Nanobody variants against a DUF305 protein

A histidine sits among methionines and alanines on a helical face of the target, a DUF305 domain-containing protein from Pseudomonadota. The binder is a nanobody with three binding loops, CDR1 to CDR3. All structures and rankings here come from computer prediction of each variant's interface, not from measurement.

Target sequence: MGGMKGMEGKPGMGGMPGMGDMQHMPMMQPTAANPFPPAEMHMHMAMMHATGADANETYVRKMIEHHRGAIAMSRLVVARSKDTRVLRLANQDIAAQTRDIVGLQAWLSQHGKTAQ

Starting nanobody: QVQLQESGGGLVQPGGSLRLSCAASGFTLSTYVMGWFRQAPGKEREFVAASIAVLGTTNYADSVKGRFTISTDNAKNTVYLQMNSLNSGDTAVYYCAALIAYLLGSRGPSDYDYWGQGTQVTVSS

Folding the sequences together gives this model.
Amino acid sequence: MGGMKGMEGKPGMGGMPGMGDMQHMPMMQPTAANPFPPAEMHMHMAMMHATGADANETYVRKMIEHHRGAIAMSRLVVARSKDTRVLRLANQDIAAQTRDIVGLQAWLSQHGKTAQ
Amino acid sequence: QVQLQESGGGLVQPGGSLRLSCAASGFTLSTYVMGWFRQAPGKEREFVAASIAVLGTTNYADSVKGRFTISTDNAKNTVYLQMNSLNSGDTAVYYCAALIAYLLGSRGPSDYDYWGQGTQVTVSS
């Protein structure tokens, strides 16, 4: 299972059969101190599937998914933190990454590409 | 412009079936978390089902598990809700929703970023 069959054209890192098995690994289980692993795993899978016709389009599509993952992690900490500084940084990151996604999607539109 | 448009609602007899559709535009559905919610008159909007296509997983509310199935058609950028064995408790406006970033659980309406306008399902004797 662990990636041998996926080498022949499955999405992702050239042979992984999807990341479903990894979500059950102990290090992937969220805890109070580390609630992030499910969002991290989703981001990596989404980035691996985000491809385009050339390196420019592929970069843009992968960066959209990367920014979505960053937003997810910021949302997790906003929902859990009482630290004023961390809350401010996370909320600022959500706003900035949302804005950057707009620009990345605009590049796709301007080049006649479907939205990511 | 992200848009979600539900269809397929209607009047159905108890024990009957319906399939709801949600056509998505302005984004690639396969990388979002897609969900279905419902709202009965006078009640809060409640979770029904979610699909996390990238992870190959689905979640269902206990009240619909075994009766409802969420699925997707990436070529049509459409998510579906197959509803079988309907009963009067299933009468509601059903909403399609999209969440741009996966959160474990993803069951609260406030977790979702985009919403359709809803489609009415009425189960009556």

Numbering is sequential along each chain, not by antibody convention. Every substitution is in the nanobody, and each variant is compared with the parent sequence, the best design so far.

What does A101E do in CDR3?

Result: It ranks worse and is dropped. A101 rests against target A72, whereas the variant has no reliable placement. A larger, charged side chain may fit poorly beside that small nonpolar residue.

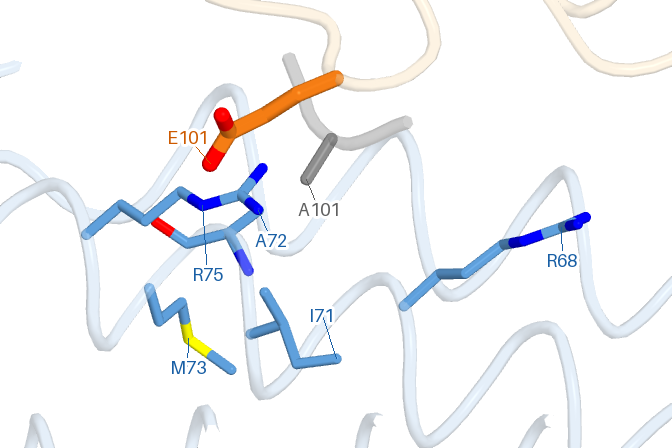
A101E near target R68, A72 and R75, with the old side chain gray, the new one orange and target residues blue. Only one of the repeated predictions is pictured each time, with dashes for its possible hydrogen bonds; the text follows the consensus of the predictions, so the two can differ.

How does T28S fare in CDR1?

Result: The ranking is about the same, so the parent stays. Serine keeps threonine's packing and backbone hydrogen bond with target Q116 but loses a bond to the target A115 backbone. The nanobody's T31 gains a backbone bond to target H42, perhaps offsetting the loss.

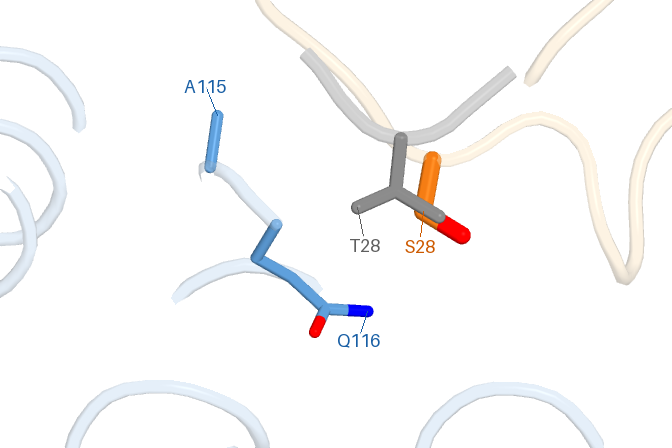
T28S beside target A115 and Q116.

What follows from I100P in CDR3?

Result: This variant ranks worse and is set aside. I100 lies against target R68, and with proline the docking becomes uncertain. Proline may remove that packing or constrain the loop awkwardly.

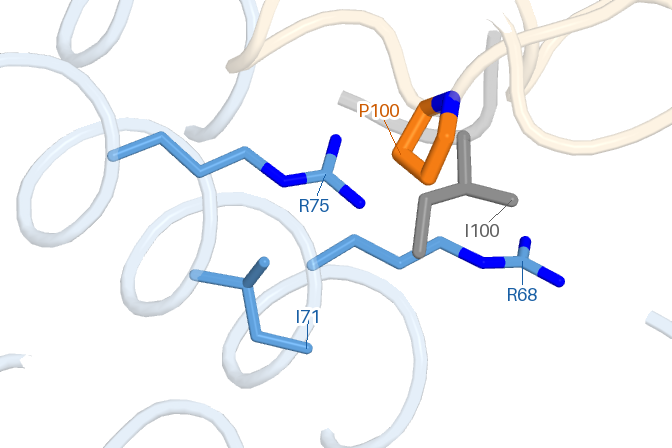
I100P laid onto the parent's pose, near target R68, I71 and R75.

What about F27N in CDR1?

Result: It ranks worse, leaving the parent unchanged. F27 only grazes target A115 and Q116, yet the variant cannot be placed with confidence. Those contacts explain little, though the ring may support the loop itself.

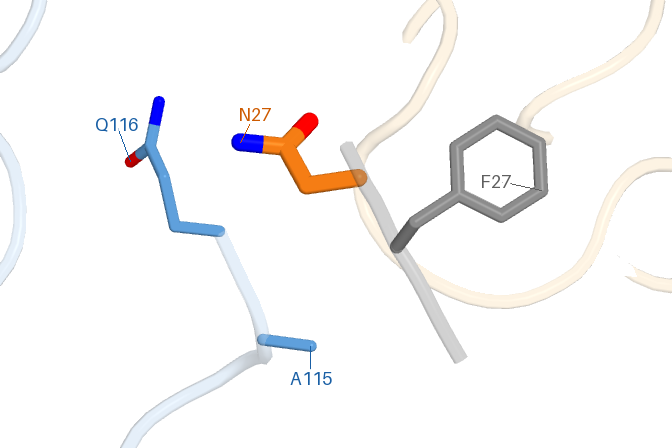
F27N near target A115 and Q116.

Where does T31K in CDR1 rank?

Result: Worse than the parent, which is kept. T31 touches and hydrogen-bonds to target E65. Lysine could in principle pair with that acid, but no dependable pose emerges, suggesting that a long side chain is ill suited here.

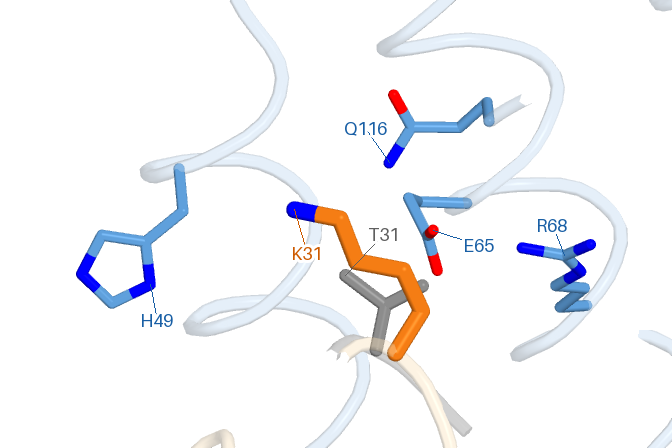
T31K among target H49, E65, R68 and Q116.

What does T57Y do in CDR2?

Result: It ranks better and becomes the parent sequence. Threonine brushes target Q23, and tyrosine merely brushes target M22. Elsewhere, the nanobody's T31 gains a backbone bond to target H42, a hydrogen bond to target R68 and packing on target A46, while its V54 leaves target M45. The benefit therefore seems indirect.

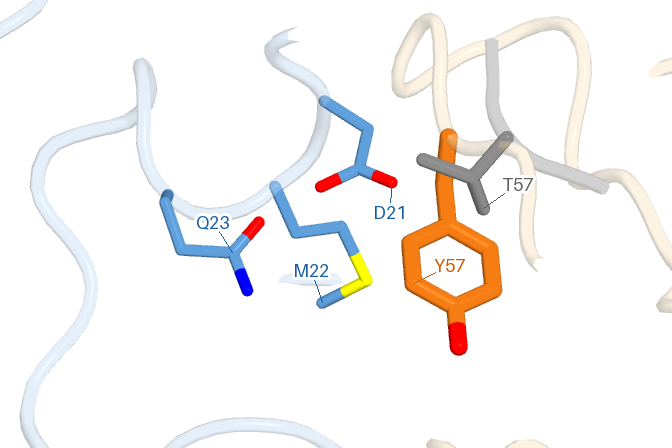
T57Y near target D21, M22 and Q23.

How does Y102S/L104E fare in CDR3?

Result: The pair ranks worse and is discarded. In the parent, Y102 leans on target H42 and L104 skims target P38, while the variant's position is uncertain. Losing the aromatic ring is a plausible cause, but the two effects cannot be separated.

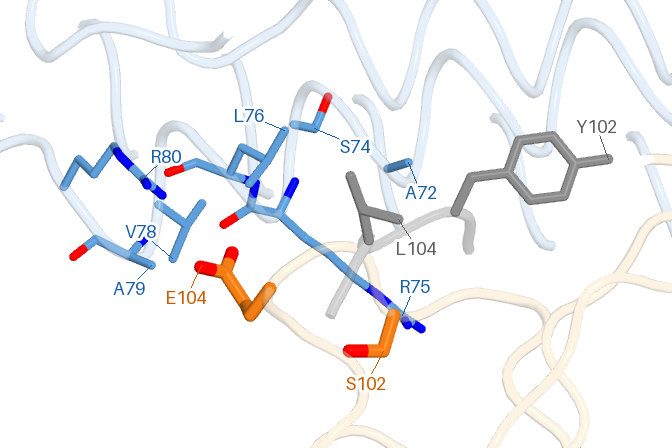
Y102S/L104E laid onto the parent's pose, with target A72, R75, L76 and A79.

What follows from L55S in CDR2?

Result: The ranking is far worse, and leucine stays. L55 nestles against target H42 and M45, and the serine variant finds no convincing pose. A small polar group probably cannot replace that nonpolar surface.

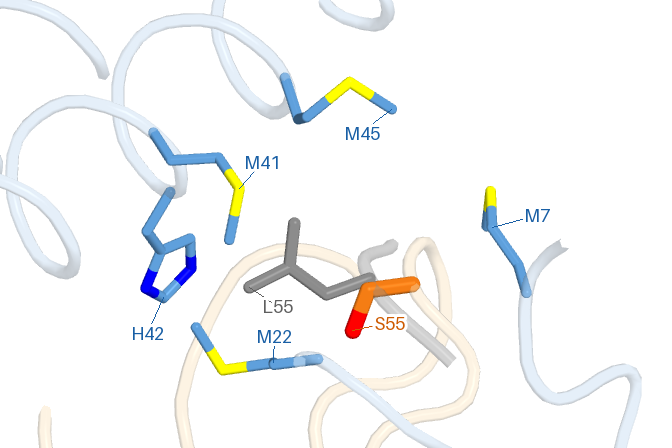
L55S laid onto the parent's pose, near target M41, H42 and M45.

What about Y32E in CDR1?

Result: This variant ranks far worse and is not kept. Y32 lies along target R68, and with glutamate the complex is poorly defined. Opposite charge apparently does not make up for the ring's broad surface.

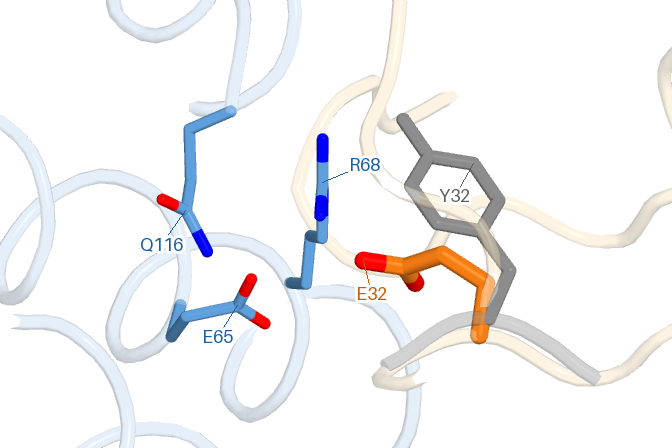
Y32E laid onto the parent's pose, near target E65, R68 and Q116.

Where does S30Y/I100Y, spanning CDR1 and CDR3, rank?

Result: It ranks better, and both substitutions carry forward. S30 has no consistent partner, whereas Y30 meets target H49. I100 touches only target R68, but Y100 reaches target H42, R68 and G69 and hydrogen-bonds to target E65. As the nanobody shifts, its V54 regains target M45 and its T31 loses the bond to target R68. Tyrosine's ring and hydroxyl seem to suit this mixed surface, although neither substitution can be credited alone.

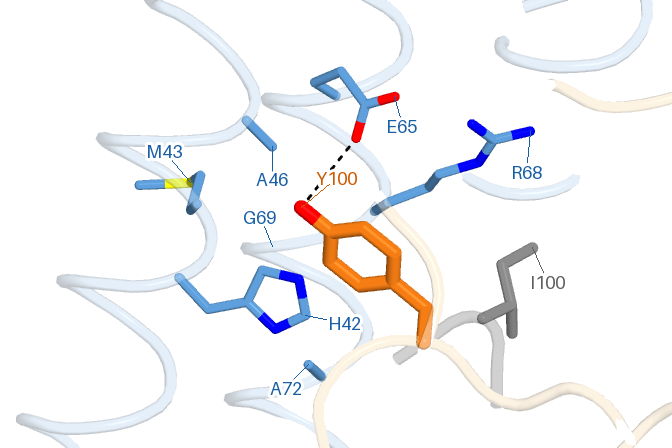
I100Y among target H42, E65, R68 and G69.

What does T28P do in CDR1?

Result: The variant ranks better and is the new parent. Threonine's bonds to target A115 and Q116 disappear, and proline sits only lightly against target E65, R68 and Q116. The pose moves, so that the nanobody's G26 backbone bonds to target R68, and its T31 trades target E65 for packing and another hydrogen bond with target H42. Its Y32 loses a bond to target R68. Proline may help by shaping the loop, and the threonine's bonds appear dispensable.

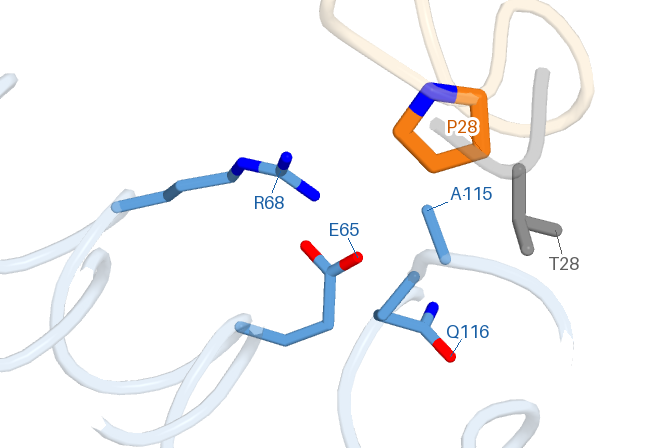
T28P near target E65, R68, A115 and Q116.

How does V54F/L104W fare across CDR2 and CDR3?

Result: Together they rank far worse, so the parent stands. V54 fits against target M45 and H49, and L104 against target Q23. The variant has no trustworthy pose, and either large ring could be crowding the interface.

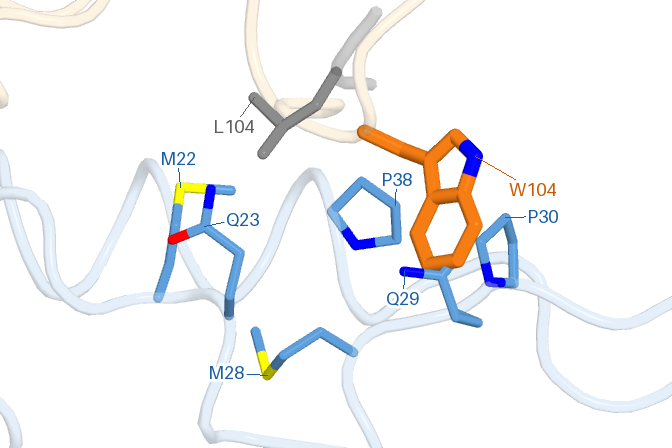
L104W laid onto the parent's pose, near target M22, Q23 and P38.

What about V54F alone?

Result: It too ranks far worse and is dropped. With phenylalanine replacing the valine beside target M45 and H49, docking is again uncertain. This substitution is enough to cause a large decline, probably because space there is tight.

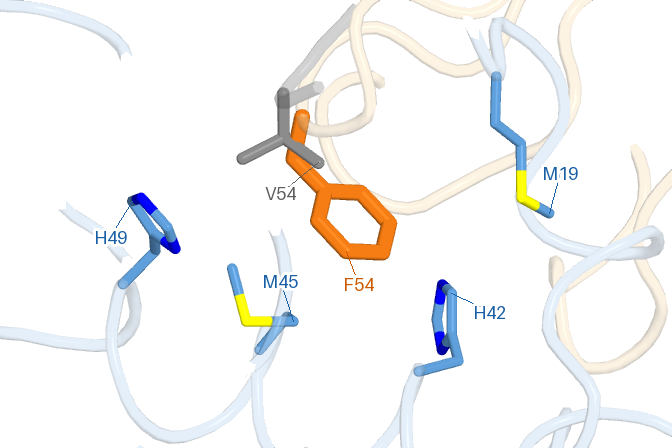
V54F near target H42, M45 and H49.

What follows from T31S/L104W in CDR1 and CDR3?

Result: This pair ranks far worse and is not adopted. In a shifted pose, W104 spreads over target G12, M28, P38 and M41 in place of leucine's contact with target Q23. S31 keeps the backbone bond to target H42, but its side chain bonds to target E65 instead, and threonine's packing on target H42 and A46 is gone. The nanobody gains contacts with target Q116 and M41 elsewhere, yet its Y32 leaves target H42, its Y100 leaves target A39 and its G26 releases target R68. The new contacts apparently do not repay the losses.

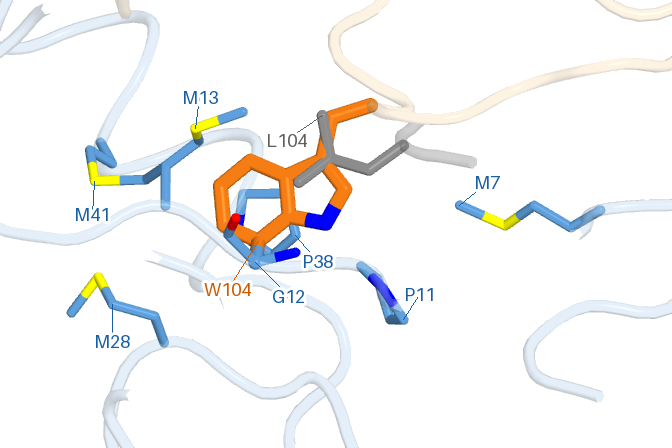
L104W with the parent laid onto the new pose, near target G12, M28, P38 and M41.

Where does T31S alone rank?

Result: Far worse, so threonine remains. Serine has the hydroxyl but lacks the methyl group, and the variant cannot be docked reliably. That methyl probably helps T31 sit against target H42 and A46. The effect of L104W by itself remains unknown.

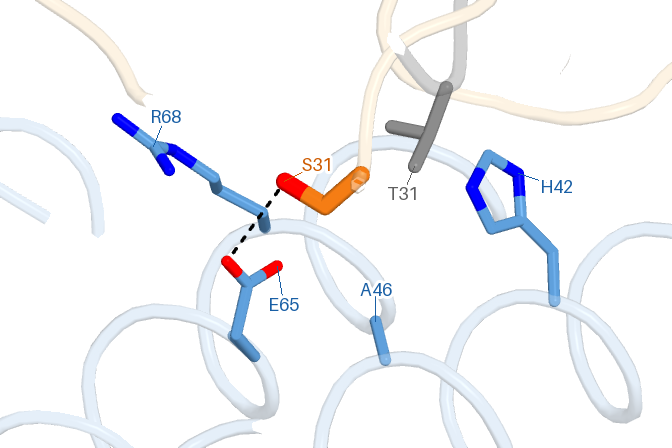
T31S among target H42, A46, E65 and R68.

What does Y100G/Y102L do in CDR3?

Result: It ranks far worse, and both tyrosines stay. Y100 covers target A39, H42, R68, G69 and A72, with hydrogen bonds to H42 and G69. Y102 lies on target P38, M41 and H42, with a backbone bond to P38. The variant has no credible pose, probably from lost aromatic packing, though each position's share is unclear.

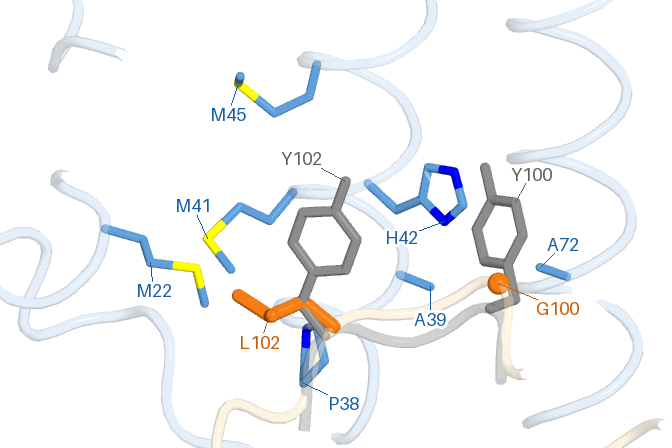
Y100G/Y102L laid onto the parent's pose, near target P38, M41, H42 and A72.

The best design overall is T28P/S30Y/T57Y/I100Y. It ranks far better than the start, with moderate confidence in its predicted interface.

Final nanobody: QVQLQESGGGLVQPGGSLRLSCAASGFPLYTYVMGWFRQAPGKEREFVAASIAVLGYTNYADSVKGRFTISTDNAKNTVYLQMNSLNSGDTAVYYCAALYAYLLGSRGPSDYDYWGQGTQVTVSS

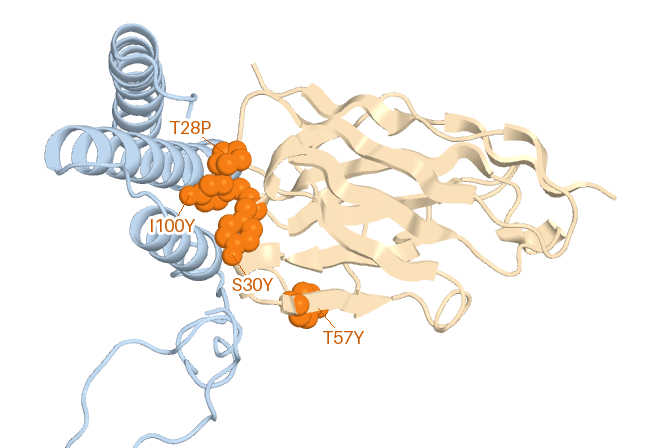
The final complex, with the target pale blue, the nanobody pale orange and side chains that differ from the start as orange spheres.

The predictions favor a binder that surrounds target H42, using threonine at position 31 and tyrosines at 32, 100 and 102. Y100 bridges to the target helix bearing R68 and G69, while Y102 extends toward target P38 and M41. In CDR2, they favor a compact valine at 54 against target M45 and H49, and a nonpolar leucine at 55 against target M19, M22 and M45. P28 and Y57 appear to help indirectly, while Y30 has no steady contact in the final pose and no separately shown benefit.

They disfavor phenylalanine at 54, serine at 55 or 31, glutamate at 32 and removing both CDR3 tyrosines together. Judged in the starting design, N27, K31, P100 and E101 are also best avoided. Close fit around the target's histidine appears to matter more than adding charge or bulk.